The target was a DUF1871 domain-containing protein from Bacillota.

Target sequence: MKYNKIEKIINDWDPINLFPYSPPDEYRTEIEKIYNSCDKVCDKEALGRLIYKVFVDEFGDDVFKFNVNKCVEIAGLILSEDTL

Starting nanobody, numbered sequentially along the chain: QVQLVESGGGLVQAGGSLRLSCAVSGRTYRSDNYGWFRQAPGKEREFVATISGRRGDTLYADSVKGRFTISRDTAKNMVFLQMNSLKIEDTALYYCAVSKKIIYPLYMEPSEVDYWGQGTQVTVSS

A model of the two together, with the target as the first chain:
């Protein structure tokens, strides 16, 4: 699982609506936690729950408004091959 | 579910210094922003300073830049306001504030504050 792909998917998603006003690396902490916690093969469901936990722990569920199902969808994008 | 208790206010001569403290308790997150506001008699509550929980970035009102410093002790869950070169016009009731909204740049309007402290009085005499 490549750091740059996690970074691209998370930044494009921008789940807290930080951009364009925040620095471009504002999600670095969340991206690092995701990368380091699942550095081996992670299935889509496990990665989705990890993404959910990382964002809820950081922001709380009154700021992070997405559910686990959305996080599993994002996990699918991270794990997908870069093909059409 | 967040409680804020200010301390460190008092009487000080112009040119002097004070350090305000704010003890923060309850359910807090790294994304929370902390601030200080002040209210002089007959005036509206005005922004003084903020510090972000995530990056430690700070923002100051123009009237206090270079004289006041906001800081945090994350281990003790404390917020501080170091006030140097105090002026008579700094006399006010000083409030600690928490906002759970992600605001960048870190300007905090009173309507964006989720929790207020009770305030600590700062009186600057000539």
């Amino acid at each position: 699982m490549k750091y740059n792909k996690i970074e691209k998917i998370i930044n494009d998603w921008d789940p807290i609506n930080l951009f364009p006003y925040s620095p471009p690396d504002e999600y670095r902490t969340e991206i690092e936690k995701i990368y380091n916690s699942c550095d081996k093969v992670c299935d889509k469901e496990a990665l989705g729950r990890l993404i959910y936990k990382v964002f809820v722990d950081e922001f709380g569920d009154d700021v992070f408004k997405f559910n686990v199902n959305k996080c599993v969808e994002i996990a699918g994008l991270i794990l997908s091959e870069d093909t059409l | 579910q967040v409680q804020l208790v200010e301390s460190g206010g008092g009487l000080v001569q112009a040119g002097g210094s004070l350090r305000l403290s704010c003890a923060v308790s309850g359910r807090t997150y790294r994304s929370d922003n902390y601030g200080w506001f002040r209210q002089a008699p007959g005036k509206e509550r005005e922004f003084v300073a903020t510090i972000s929980g995530r990056r430690g970035d700070t923002l100051y009102a123009d009237s206090v830049k270079g004289r006041f410093t906001i800081s945090r002790d994350t281990a003790k869950n404390m917020v501080f306001l170091q006030m140097n070169s105090l002026k008579i016009e700094d006399t006010a009731l000083y409030y600690c504030a928490v906002s759970k909204k992600i605001i960048y740049p870190l300007y905090m309007e009173p309507s964006e504050v989720d929790y207020w402290g009770q305030g600590t009085q700062v009186t600057v005499s000539s």

Nothing was measured in a lab: every structure and outcome was a computed prediction.

The first candidate was Ser31Ala, in the binder's CDR1. The serine lay against target Phe59 and hydrogen-bonded to the backbone of target Glu58 through both its main chain and its hydroxyl. The swap was predicted to stabilize the complex and became the baseline. Alanine kept the main-chain bond and touched both residues, although binder Tyr29 lost contact with Glu58. A small nonpolar group probably suited this spot better than a hydroxyl.

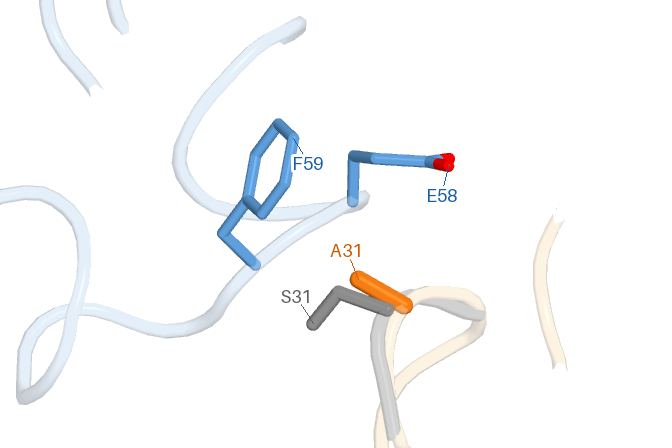
Ser31Ala beside target Glu58 and Phe59, with the old side chain gray, the new one orange and target residues blue. Dashes in these pictures mark polar contacts in a single prediction; the text goes by what most predictions agree on, which may be fewer bonds.

Tyr104Phe changed a CDR3 ring that rested on target Tyr21, Ser22 and Pro23. Predicted binding was essentially unchanged, so the baseline kept tyrosine. Phenylalanine met the same residues, suggesting that the ring mattered more than its hydroxyl.

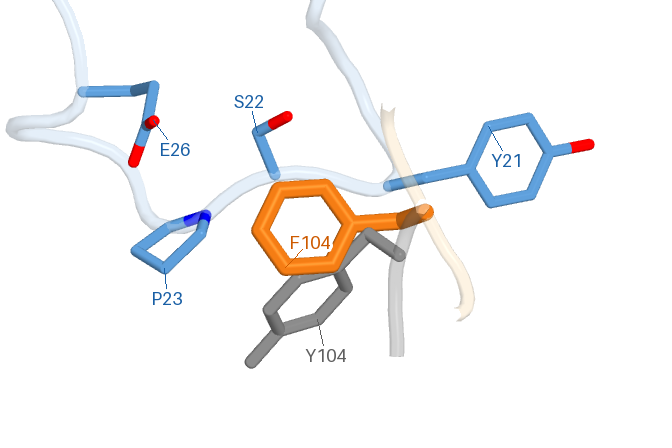
Tyr104Phe with target Tyr21, Ser22, Pro23 and Glu26.

Next came Arg55Leu + Lys100Met + Ile102Tyr. In CDR2, Arg55 touched target Pro23 and formed salt bridges with Asp25 and Glu26. In CDR3, Lys100 grazed target Asp62 and Val63, while Ile102 sat against target Ile16 and Leu18. Predicted binding was greatly reduced. The model could not place the binder reliably, so lost charge pairing and crowding by tyrosine were only possible explanations.

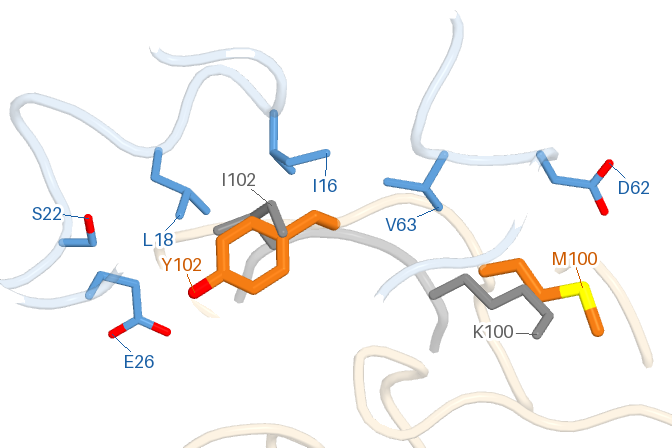
Ile102Tyr and Lys100Met near target Ile16, Leu18, Asp62 and Val63.

Arg55His + Lys101Arg + Ile102Pro replaced the same salt-bridging arginine and nonpolar isoleucine, plus a CDR3 lysine with no steady target partner. This candidate was predicted to be advantageous, and all three swaps were carried forward. His55 hydrogen-bonded to target Glu26, Arg101 brushed target Val63, and Pro102 retained the contacts with target Ile16 and Leu18. The salt bridges from position 55 were thus dispensable here. Proline may have stiffened the loop, but its contribution was not isolated.

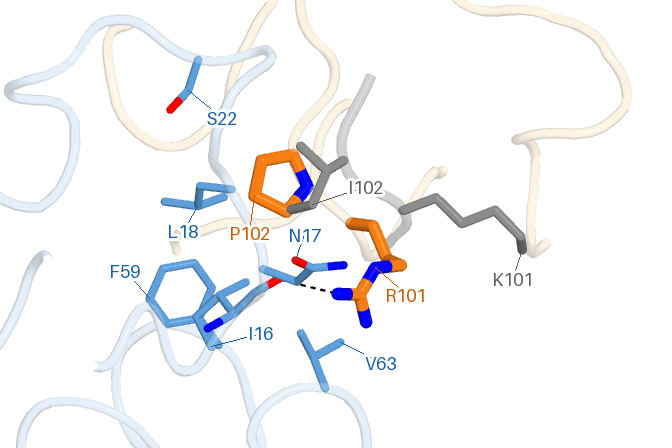
Ile102Pro and Lys101Arg near target Ile16, Leu18 and Val63.

In Arg30Val + Ala31Ser + Arg101Asn, the outgoing CDR1 arginine had a salt bridge to target Glu58, the alanine touched target Glu58 and Phe59, and Arg101 just reached target Val63. The combination was predicted to destabilize the complex severely. Main-chain bonds to Glu58 survived, but the salt bridge disappeared, Asn101 found no steady partner, and binder Tyr104 lost a hydrogen bond to target Glu26. Removing a charge pair while undoing the earlier alanine gain plausibly contributed.

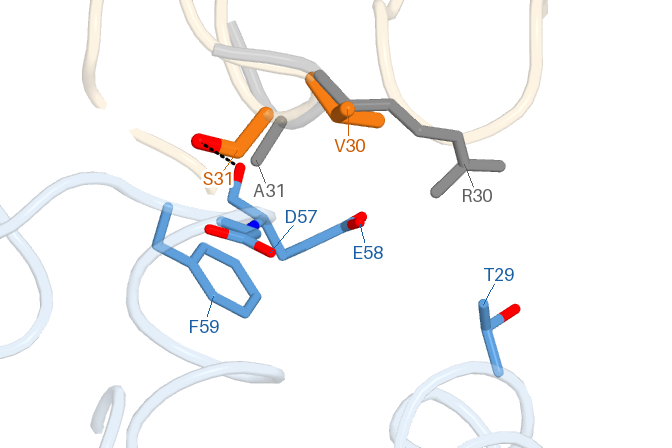
Ala31Ser and Arg30Val beside target Asp57, Glu58 and Phe59.

Tyr104Phe + Tyr107Arg + Glu112Gln lay entirely in CDR3. In this baseline, Tyr104 covered target Tyr21 through Pro23 and hydrogen-bonded to Glu26, while the other two had no lasting target contact. Predicted binding improved, making this the baseline. Phe104 kept the packing without the hydrogen bond, and Arg107 and Gln112 gained no partners, so the contacts did not explain the result. A more positive binder may have complemented this acidic target.

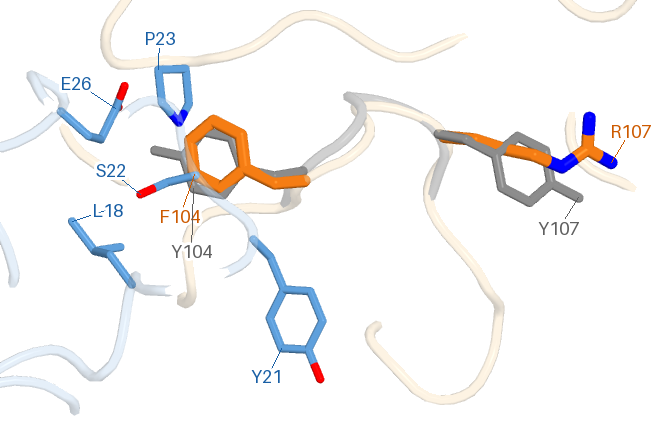
Tyr104Phe and Tyr107Arg, shown with target Tyr21, Ser22, Pro23 and Glu26.

Arg27Tyr + Pro102Ile altered a CDR1 arginine that skimmed target Asp61 and the proline resting on target Ile16 and Leu18. By the model, the pair was far less likely to bind, and no dependable arrangement emerged. Isoleucine had fitted at 102 earlier, so a simple clash seemed unlikely. Lost loop rigidity or lost positive charge could have mattered.

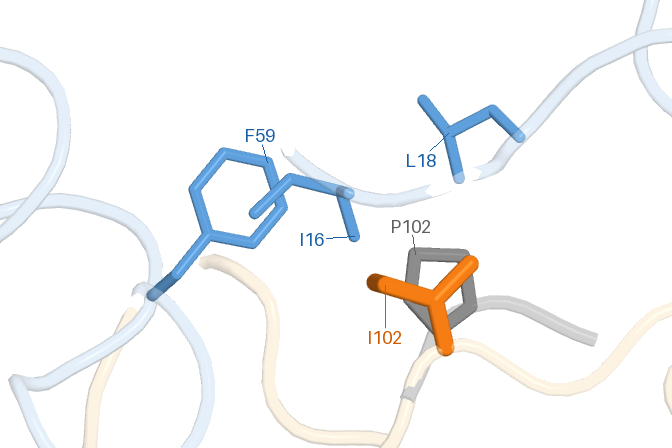
Pro102Ile with target Ile16, Leu18 and Phe59.

Tyr29Arg + His55Ser + Lys100Phe involved all three binding loops. Tyr29 leaned on target Phe59 and Gly60, His55 bonded to target Glu26, and Lys100 lightly touched target Val63. The swaps were predicted to be highly damaging. With no trustworthy structure to inspect, the loss could not be traced to any one of them.

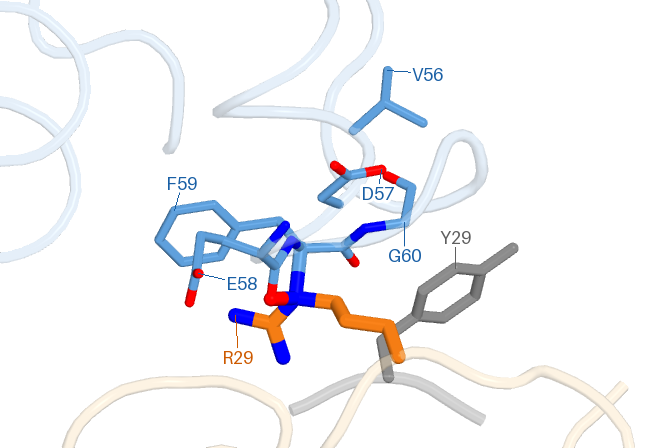
Tyr29Arg alongside the target stretch from Val56 to Gly60.

Ala31Ile changed only the alanine that lay against target Glu58 and Phe59 and shared a backbone hydrogen bond with Glu58. Predicted binding fell sharply, and the model settled on no convincing complex. Because the two backbones ran so close here, there was probably room for alanine or serine but not for a bulky, branched side chain.

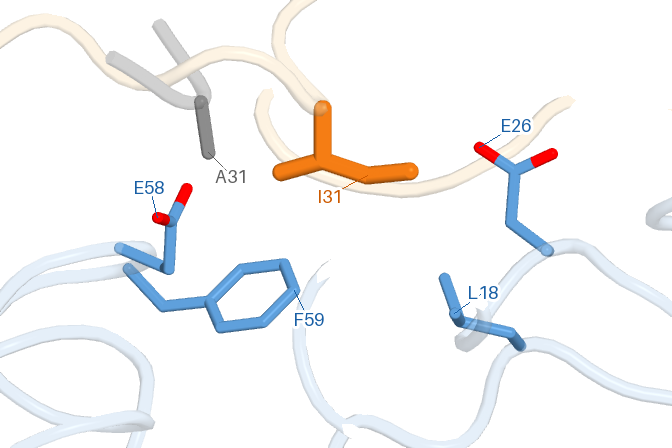
Ala31Ile among target Leu18, Glu26, Glu58 and Phe59.

Tyr29Ser + Pro102Phe exchanged the ring lying on target Phe59 and Gly60 and the proline beside target Ile16 and Leu18. Predicted binding was reduced, though less drastically than with Ala31Ile. Ser29 hydrogen-bonded to the Phe59 backbone but missed Gly60, and Phe102 met target Leu18 and Ser22 while giving up Ile16. Binder Lys100 gained a salt bridge to target Asp62, yet the new polar contacts apparently did not repay the altered packing.

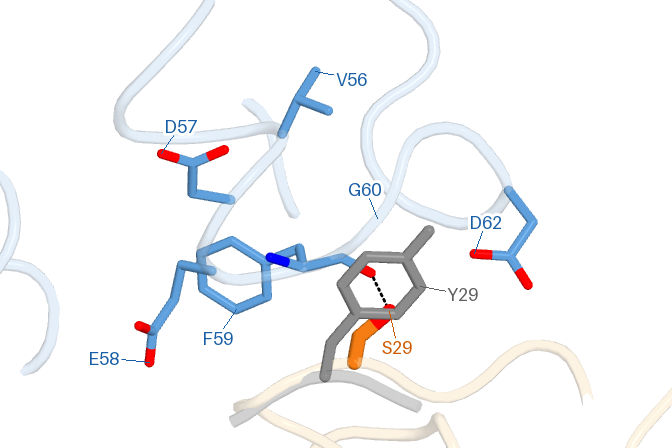
Tyr29Ser near target Glu58, Phe59, Gly60 and Asp62.

Arg27Asn + Tyr29Arg + Phe104Tyr followed. Arg27 had grazed target Asp61, Tyr29 had covered target Phe59 and Gly60, and Phe104 had rested on target Tyr21 through Pro23 and Glu26. The model judged this candidate much less likely to bind. Arg29 formed a salt bridge with target Asp62 and Tyr104 bonded to Glu26, but binder Ala31 lost its backbone bond to target Glu58, and binder His55 shifted its bond to the Glu26 backbone. The added interactions may have come at the cost of how the loops were seated.

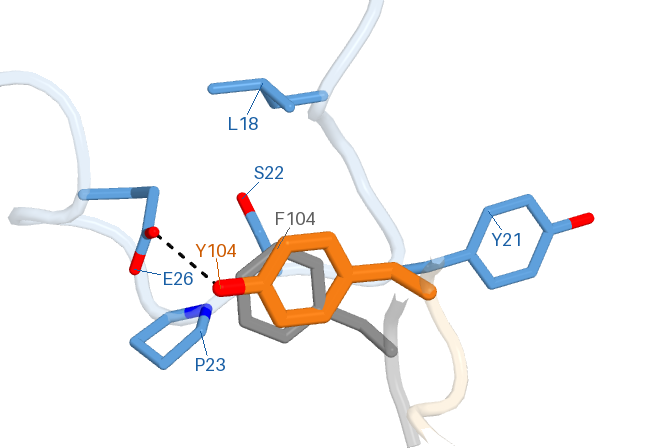
Phe104Tyr with target Leu18, Tyr21, Ser22, Pro23 and Glu26.

Arg27Gly + Arg54Gly replaced two arginines. The first only brushed target Asp61, whereas Arg54, in CDR2, formed salt bridges with target Glu26, Glu30 and Glu58 and lay against Phe59. The pair was predicted to destabilize the complex greatly, leaving its geometry unresolved. Depriving the glutamate cluster of its positive partner was a likely cause, although Arg54Gly was never tested alone.

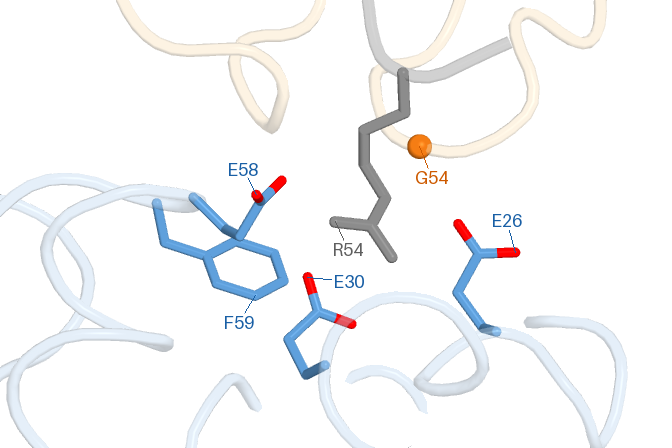
Arg54Gly facing target Glu26, Glu30, Glu58 and Phe59.

Arg27Lys + Lys100Glu + Phe104Leu changed two residues in marginal contact with target Asp61 and Val63, respectively, and the ring over target Tyr21 through Pro23 and Glu26. Predicted binding dropped steeply, and no new contacts could be read with confidence. Glutamate may have been repelled near target Asp62, and leucine may have lacked the flat face that tyrosine and phenylalanine shared.

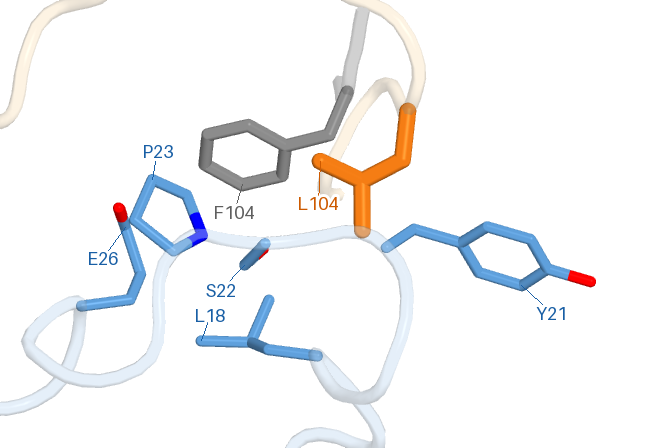
Phe104Leu beside target Tyr21, Ser22, Pro23 and Glu26.

In Arg27Ser + Lys100Val + Arg101Met, all the outgoing residues made only glancing contacts, the first with target Asp61 and the others with target Val63. The set was predicted to be very damaging, and the binder's placement became uncertain. Such light contacts hardly explained this, but losing three positive charges could have weakened longer-range attraction to the acidic surface.

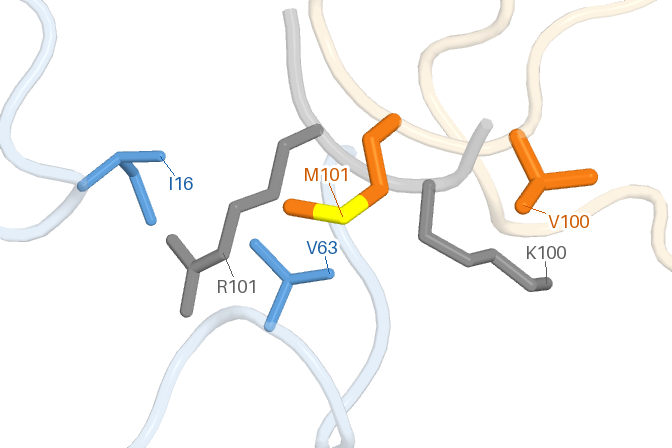
Arg101Met and Lys100Val with target Ile16 and Val63.

Asp32Asn + Asn33Thr altered two CDR1 residues that had no steady contact with the target. The pair was predicted to stabilize the complex and joined the baseline. Neither new residue engaged the target, but elsewhere in the binder Tyr29 reached target Glu58, Lys100 formed a salt bridge with target Asp62, and Arg101 bonded to the backbone of target Ile16, which Pro102 no longer touched. The benefit was presumably indirect, through loop shape or the removal of a negative charge.

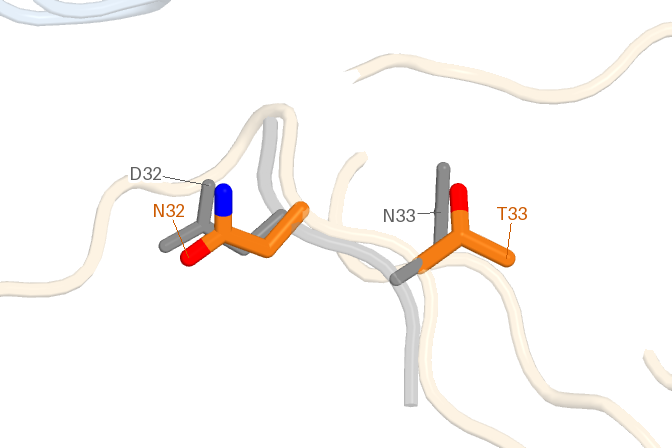
Asp32Asn and Asn33Thr, with no target residue near enough to be drawn.

Tyr29Ile + Pro102Ala + Phe104Leu changed three packing residues. Tyr29 lay along target Glu58 through Gly60, Pro102 now met target Leu18 and Phe59, and Phe104 covered target Tyr21 through Pro23 and Glu26. By the model, binding became far less likely, with no credible bound arrangement. All the replacements were nonpolar, which suggested that size and shape mattered beyond hydrophobicity.

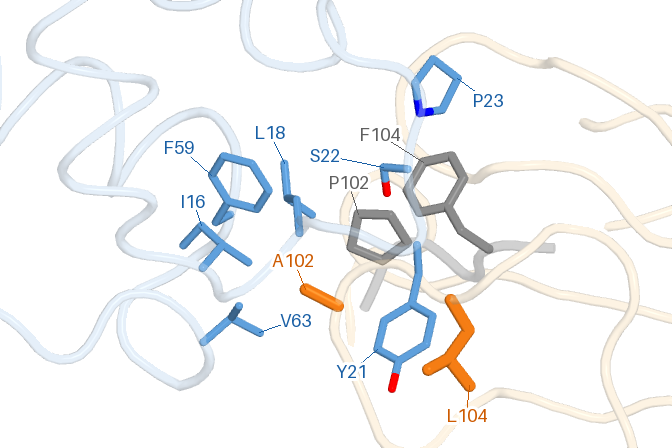
Phe104Leu and Pro102Ala near target Leu18, Tyr21, Pro23 and Phe59.

Arg30Ser + Arg101Gln + Pro102Phe replaced the arginine paired with target Glu58 and close to target Lys33, the arginine contacting target Ile16 and Val63, and the proline on target Leu18 and Phe59. Predicted binding was strongly reduced. Ser30 made only a backbone bond to Glu58, Gln101 had no steady partner, and Phe102 touched target Leu18 and Glu26, while binder His55 and Phe104 lost their packing against Glu26. Lost charge and an intruding ring probably outweighed any relief from repulsion by Lys33.

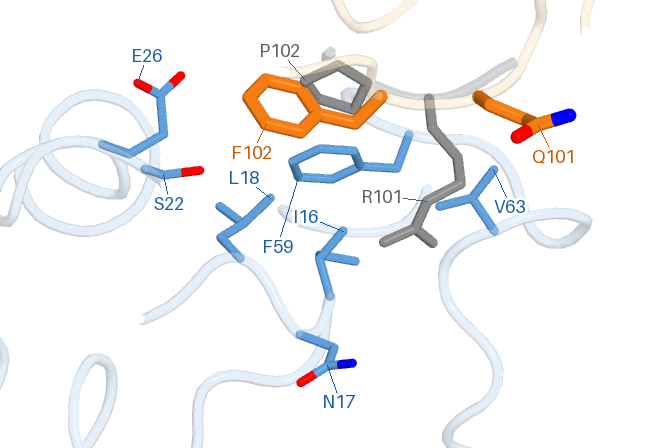
Pro102Phe and Arg101Gln near target Ile16, Leu18, Glu26, Phe59 and Val63.

The best design overall was the baseline carrying Ser31Ala + Asp32Asn + Asn33Thr + Arg55His + Lys101Arg + Ile102Pro + Tyr104Phe + Tyr107Arg + Glu112Gln. Its predicted binding was far better than the starting nanobody's, and its interface was modelled with confidence.

Final sequence: QVQLVESGGGLVQAGGSLRLSCAVSGRTYRANTYGWFRQAPGKEREFVATISGRHGDTLYADSVKGRFTISRDTAKNMVFLQMNSLKIEDTALYYCAVSKRPIFPLRMEPSQVDYWGQGTQVTVSS

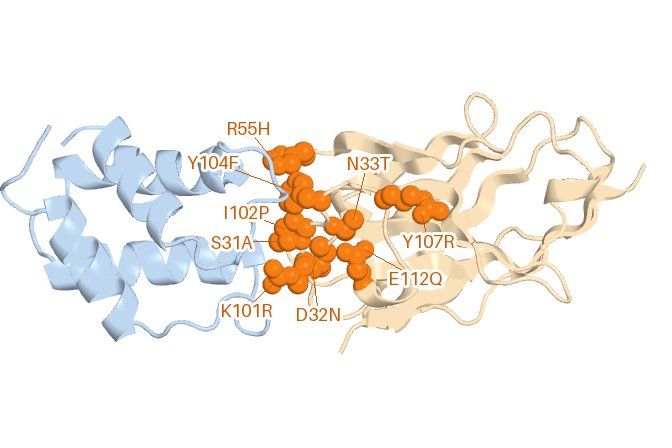
The whole final complex, with the target pale blue, the binder pale orange and side chains that differ from the start as orange spheres.

Taken together, the predictions favored a binder that met this target's acidic residues with positive charge and fitted its nonpolar patches closely. Binder Arg54 engaged target Glu26, Glu30 and Glu58, supported by binder Arg30 and His55, while binder Lys100 and Arg101 reached target Asp62 and the Ile16 backbone. For packing, they favored tyrosine at binder position 29 over target Phe59 and Gly60, a small alanine at 31 against target Glu58, a compact proline at 102 on target Leu18, and phenylalanine or tyrosine at 104 over target Tyr21 through Pro23.

The predictions most clearly disfavored bulk at binder position 31. Candidates that stripped away several positive charges, put a large ring at 102, or gave up the rings at 29 or 104 also fared poorly, although those lessons rested on combined swaps and were less certain for any single position.